The target is bacterial large ribosomal subunit protein uL29: MTPVEIRNMNNEELLKLLEEKKRTLMNLRFQNALGELRDPSLIQKTKKDIARIKTILRERELGIRR

The starting design is a 92-residue minibinder: DDEDEVDEVDESMLELAKRQVRKGFRRVMRRARAAKASGNASEATIEKIVNKAVNVARVFEETASEYGDDDDDDIDEDLTSYMQRFERVIRS

Predicted structure:
């Protein structure tokens, strides 16, 4: 998912997406532990998505300080 | 107690991790029981199952450390119980 797409989502959509990404990351970590994950890079990609969503949400909470 | 029914979106990451470790151990237990029931499981097959159990435990400990600090003792007790049950199956 691109940064532009994430930035166009409202806060409710971002919070739901963040939760979905956290759950996806959890599933990927356990799948990897069981040897069922074909592409381990998905773990890092999901972590990056989560970080980006958190950053955007924080920017909006602090955003324009007025 | 404070069990309002808003939990469907309030499931904590720790609660999710507990569910996932339970599912993971059920899978490795099933594989372990099948291997022992066959009586023909190689040492390599058993080692792969053991490694999966250890890796599941490791992911759980890492996840619990990230999301659950106050009740870590209970988490460690659950994980110890899972590993003890697994060892009994493997050594049976």
């Amino acid at each position: 998912m691109t940064p532009v797409e994430i930035r166009n989502m409202n806060n409710e959509e971002l919070l739901k997406l963040l939760e979905e990404k956290k759950r996806t990351l959890m599933n990927l970590r356990f799948q990897n532990a069981l040897g069922e994950l074909r592409d381990p890079s998905l773990i890092q990609k999901t972590k990056k998505d989560i970080a980006r969503i958190k950053t955007i949400l924080r920017e909006r909470e602090l955003g324009i300080r007025r | 107690d404070d069990e309002d029914e808003v939990d469907e979106v309030d499931e904590s990451m720790l609660e999710l991790a507990k569910r996932q470790v339970r599912k993971g151990f059920r899978r490795v237990m099933r594989r372990a029981r099948a291997a022992k029931a066959s009586g023909n499981a190689s040492e390599a097959t058993i080692e792969k199952i053991v490694n999966k159990a250890v890796n599941v435990a490791r992911v759980f400990e890492e996840t619990a450390s990230e999301y659950g600090d106050d009740d870590d003792d209970d988490i460690d007790e659950d994980l110890t119980s899972y590993m003890q049950r697994f060892e009994r199956v493997i050594r049976s």

The binder's first two helices meet a mostly helical site, where target Met26, Phe30, Ala33 and Leu34 form a nonpolar strip bordered by Lys22, Arg23, Asn27, Arg29 and Glu36. All structures and outcomes here are predictions, with no binding measurements behind them.

## Design 1

Changing binder leucine 16 to glutamine and asparagine 55 to valine is expected to give a much weaker binder. Leu16 originally rests against target Arg23 and Met26, and Asn55 against target Ala33. The variant has no reliable placement, and either substitution could be responsible.

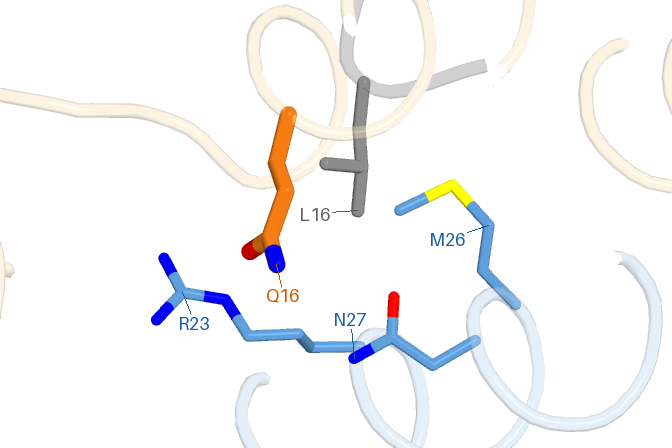
Leucine 16 to glutamine beside target Arg23, Met26 and Asn27, with the old side chain gray, the new orange and target residues blue. Only one of the repeated predictions is pictured each time, with dashes for its possible hydrogen bonds; the discussion ignores those that don't recur across predictions.

## Design 2

With glutamate 3 to glutamine, methionine 13 to leucine and glutamine 20 to alanine, a much weaker binder is expected. Binder Glu3 has no steady partner, but Met13 contacts target Lys22 and Met26, while Gln20 hydrogen-bonds to target Asn27 and lies against Phe30. Alanine cannot supply that bond, which may contribute to the uncertain binding mode.

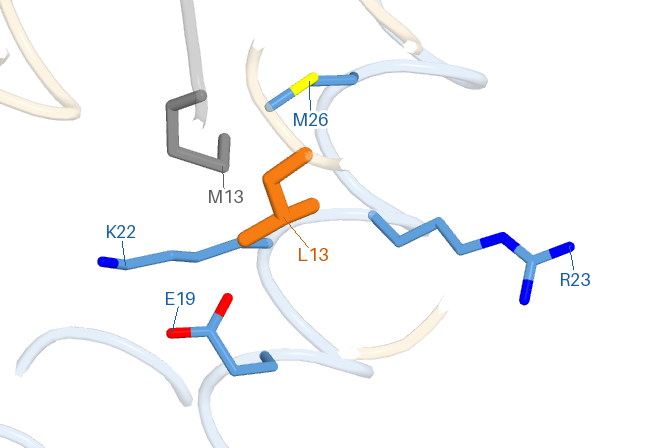
Methionine 13 to leucine near target Lys22 and Met26.

## Design 3

Methionine 13 to tyrosine plus alanine 17 to tryptophan is expected to make a far weaker binder. Both original residues touch target Met26. Two bulky rings may crowd it, although the complex is too uncertain to confirm this.

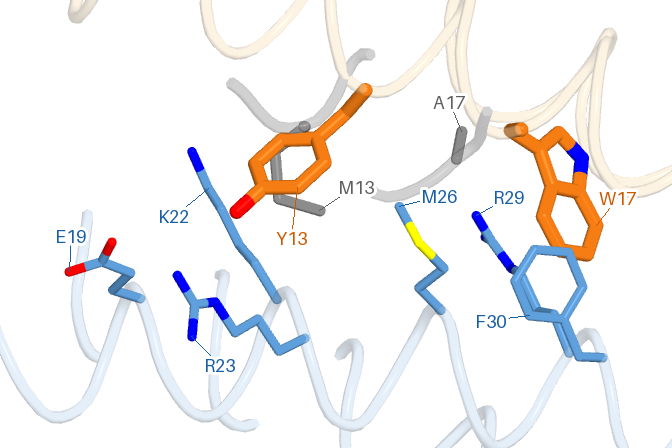
Methionine 13 to tyrosine and alanine 17 to tryptophan around target Met26.

## Design 4

Substituting glutamate 11 to tyrosine is expected to yield a weaker binder. Binder Glu11 forms a salt bridge with target Arg23. Neutral tyrosine cannot replace that attraction, possibly explaining why no convincing complex emerges.

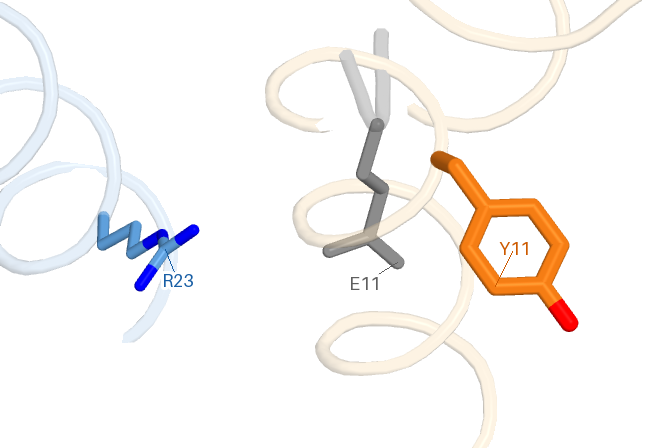
Glutamate 11 to tyrosine beside target Arg23.

## Design 5

This design, glutamine 20 to alanine with glutamine 84 to arginine, is expected to be a much weaker binder. Its placement is unresolved. Binder Gln84, in the third helix, has no stable target contact, so losing Gln20's hold on target Asn27 and Phe30 is the likelier cause, though it is not isolated.

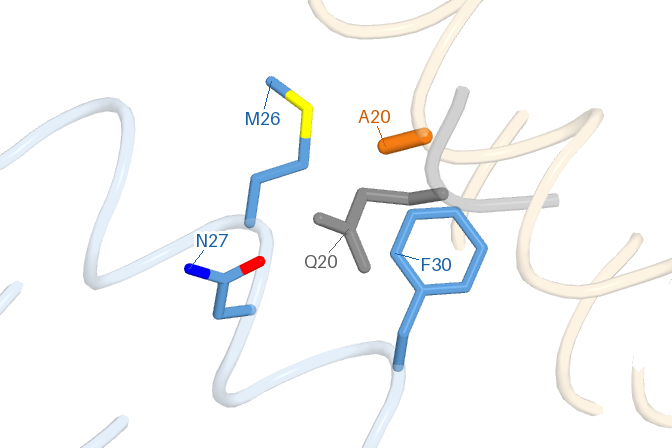
Glutamine 20 to alanine near target Asn27 and Phe30.

## Design 6

Together, glutamine 20 to alanine, lysine 52 to alanine and aspartate 72 to proline are expected to produce a weaker binder. The alanines trim side chains that meet target Asn27, Phe30 and Leu34, while binder Asp72 occupies a loop without lasting target contact. No dependable complex is available to separate their effects.

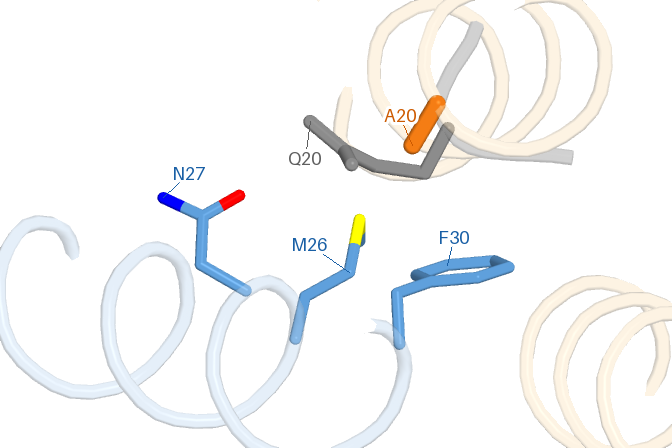
Glutamine 20 to alanine facing target Met26, Asn27 and Phe30.

## Design 7

After threonine 63 to leucine, the binder is expected to be about as strong as before. Leucine keeps threonine's contact with target Met26 and also reaches Arg29 and Phe30, without evident benefit. The starting design remains the parent sequence.

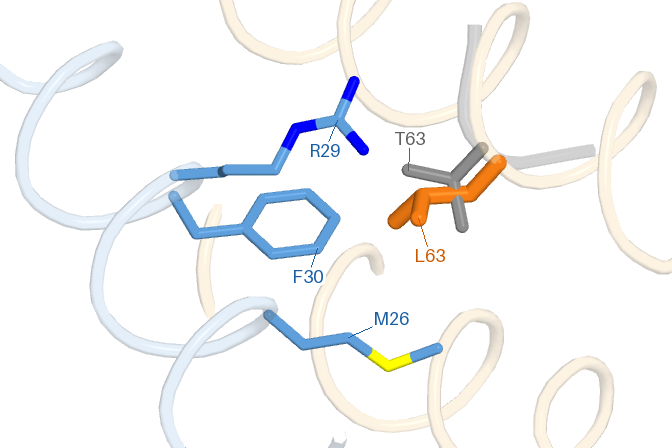
Threonine 63 to leucine against target Met26, Arg29 and Phe30.

## Design 8

Lysine 52 to alanine alone is expected to give a stronger binder. In the second helix, lysine leans on target Leu34, whereas alanine only grazes target Ala33. Binder Arg27 now meets that leucine, suggesting that the shorter side chain makes room, although binder Val21 loses contact with target Phe30. This becomes the parent sequence.

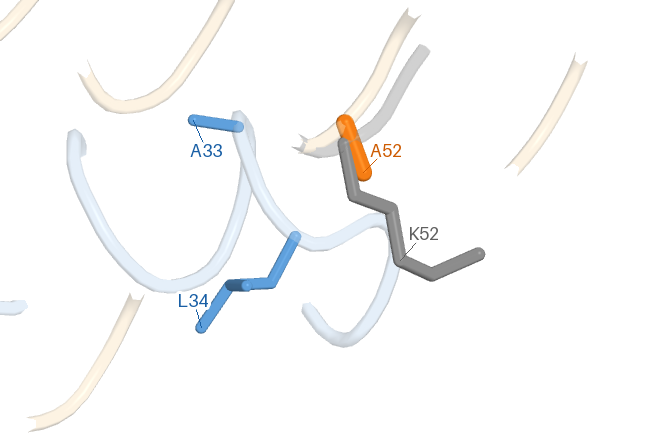
Lysine 52 to alanine beside target Ala33 and Leu34.

## Design 9

Combining arginine 27 to methionine, arginine 31 to asparagine and glutamate 62 to lysine is expected to make a much weaker binder. Both arginines pair with target Glu36 and contact Leu34, while binder Glu62 pairs with target Arg29. Removing two charges and reversing another probably undoes these attractions, and the binder has no clear placement.

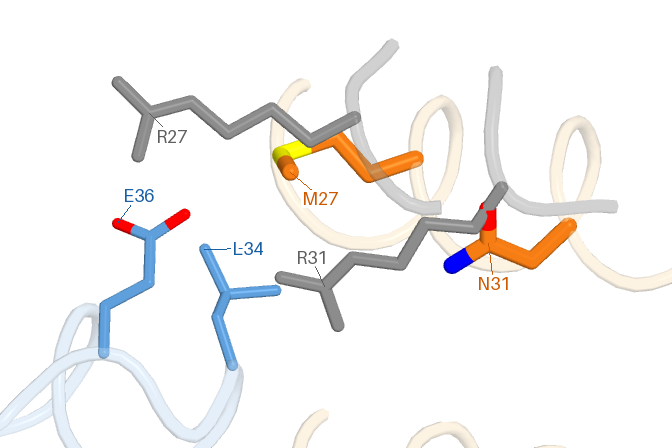
Arginine 27 to methionine and arginine 31 to asparagine near target Leu34 and Glu36.

## Design 10

With aspartate 2 to leucine, glutamate 5 to aspartate and serine 12 to arginine, a stronger binder is expected. Of the old residues, only Ser12 brushes the target, at Arg23. Now binder Leu2 meets target Leu15 and Leu57, binder Asp5 touches target Leu15, and binder Arg12 pairs with target Glu19 despite the nearby positive Arg23.

Binder Val9 also gains contact with target Glu19, and binder Asp10 a salt bridge with target Lys22. This longer first-helix interface may outweigh a lost backbone hydrogen bond between binder Glu11 and target Arg23, and the approach of binder Glu3 to target Glu61. All three substitutions are carried forward.

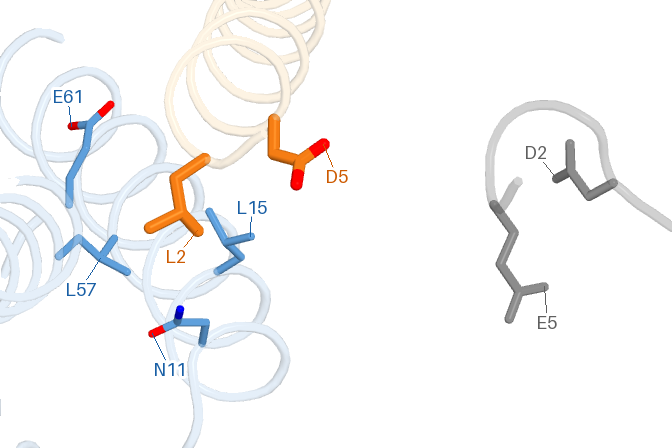
Aspartate 2 to leucine and glutamate 5 to aspartate near target Leu15 and Leu57, with the old binder overlaid on the new pose.

## Design 11

Arginine 12 to lysine with tyrosine 67 to histidine is expected to yield a weaker binder. Lysine preserves the salt bridge to target Glu19. Tyrosine covers target Lys22 and Met26, but histidine only skims Lys22, making lost packing a plausible, unproven cause.

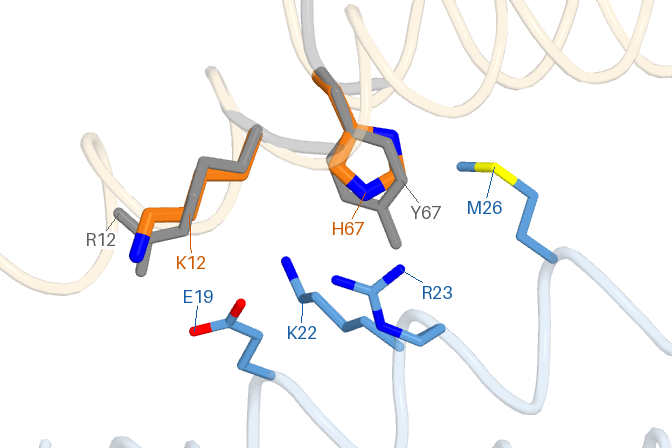
Arginine 12 to lysine and tyrosine 67 to histidine near target Glu19, Lys22 and Met26.

## Design 12

Changing aspartate 10 to tyrosine, valine 56 to isoleucine and threonine 63 to arginine is expected to give a far weaker binder. In the parent sequence, these positions meet target Lys22, Phe30 with Leu34, and Met26, respectively. The variant cannot be placed reliably, perhaps because it loses a salt bridge and brings charge onto the nonpolar strip.

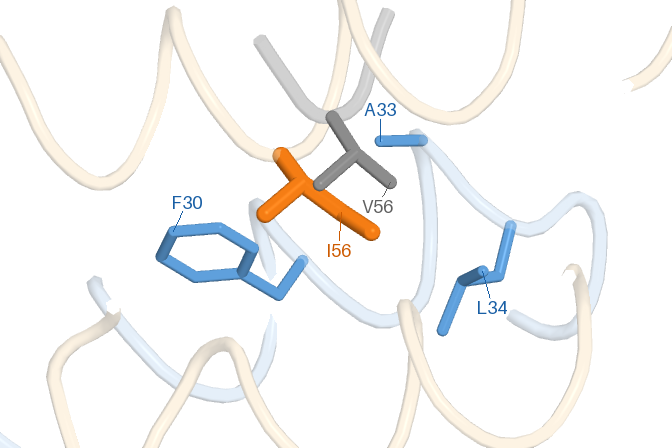
Valine 56 to isoleucine near target Phe30 and Leu34, with the variant overlaid on the parent's pose.

## Design 13

The design carrying valine 9 to asparagine and arginine 27 to tyrosine is expected to be a much weaker binder. The new residues still touch target Glu19 and Leu34, respectively, but tyrosine forfeits the salt bridge to target Glu36. Binder Leu2 and Asp5 also lose target Leu57 and Leu15, and binder Arg31 its hydrogen bond to the target Leu34 backbone, suggesting loosening at both ends.

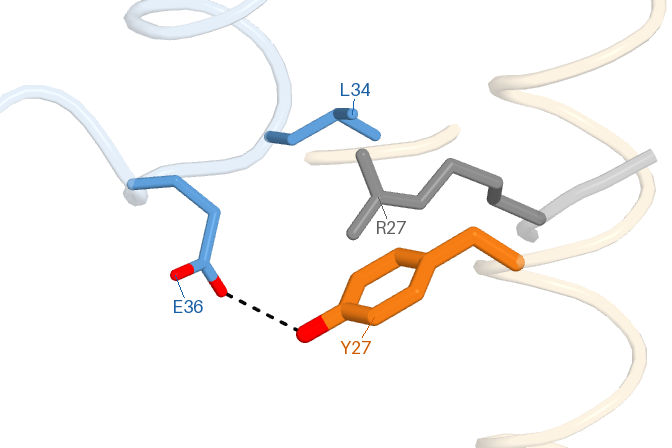
Arginine 27 to tyrosine beside target Leu34 and Glu36.

## Design 14

From leucine 16 to glutamine and valine 56 to leucine, a weaker binder is expected. Glutamine retains contact with target Arg23 and Met26 and adds a hydrogen bond to Asn27. However, binder residue 56 loses target Leu34 and binder Val21 loses target Phe30, so poorer packing may outweigh the new bond.

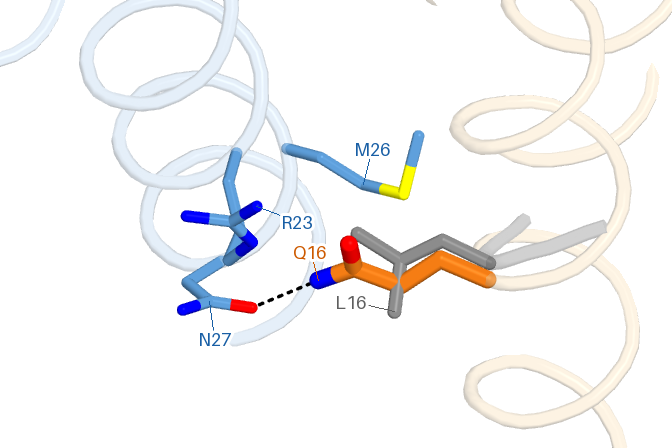
Leucine 16 to glutamine among target Arg23, Met26 and Asn27.

## Design 15

Phenylalanine 60 to leucine is expected to make a much weaker binder. The ring only grazes target Phe30, and leucine has no steady target contact. Yet binder Val56 loses target Phe30 and binder Tyr67 loses target Met26, while binder Val6 gains target Leu18. The ring may therefore hold the second helix in position.

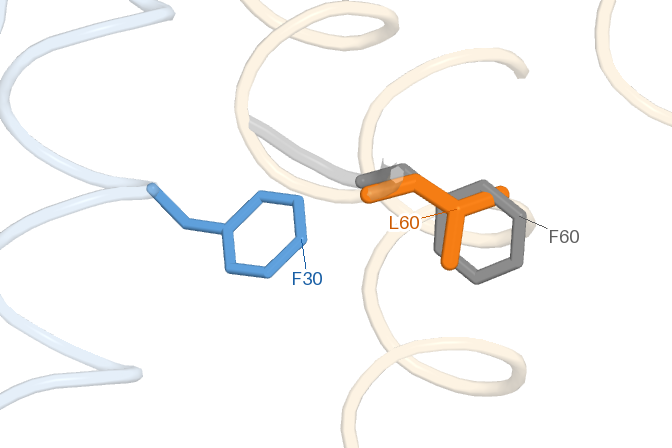
Phenylalanine 60 to leucine near target Phe30.

## Design 16

Valine 9 to isoleucine with tyrosine 82 to histidine is expected to give a stronger binder. The larger isoleucine keeps target Glu19 and also reaches Leu15, while binder residue 82 has no persistent target contact in either form. Added nonpolar packing is a plausible reason, though the substitutions are not separated. Both are kept.

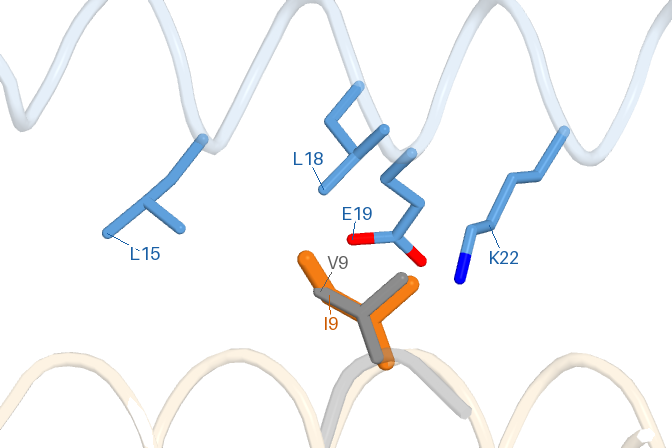
Valine 9 to isoleucine beside target Leu15 and Glu19.

## Final sequence and target preferences

Design 16 is the best overall and is expected to be a much stronger binder than the start. It combines the substitutions of designs 8, 10 and 16: DLEDDVDEIDERMLELAKRQVRKGFRRVMRRARAAKASGNASEATIEKIVNAAVNVARVFEETASEYGDDDDDDIDEDLTSHMQRFERVIRS

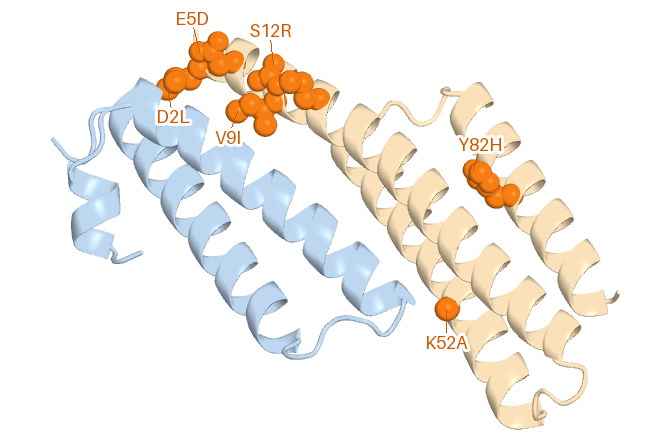
The final complex, with the target pale blue, the binder pale orange and side chains that differ from the start as orange spheres.

The predictions favor covering the target's nonpolar strip with binder Leu16, Ala17, Val21, Val56, Val59, Thr63 and Tyr67, apparently supported by aromatic Phe60, with a small residue at position 52. They also favor aliphatic side chains at binder positions 2 and 9, reaching target Leu15, with binder Met13 alongside.

Around this patch, the preferred partners are complementary: binder Gln20 for target Asn27, binder Arg12 for target Glu19, binder Asp10 for target Lys22, binder Glu62 and Glu66 for target Arg29, and binder Arg27 and Arg31 for target Glu36. The predictions disfavor replacing binder Phe60 with leucine and, on evidence from combined substitutions, truncating Gln20, removing salt bridges or placing large rings at both 13 and 17.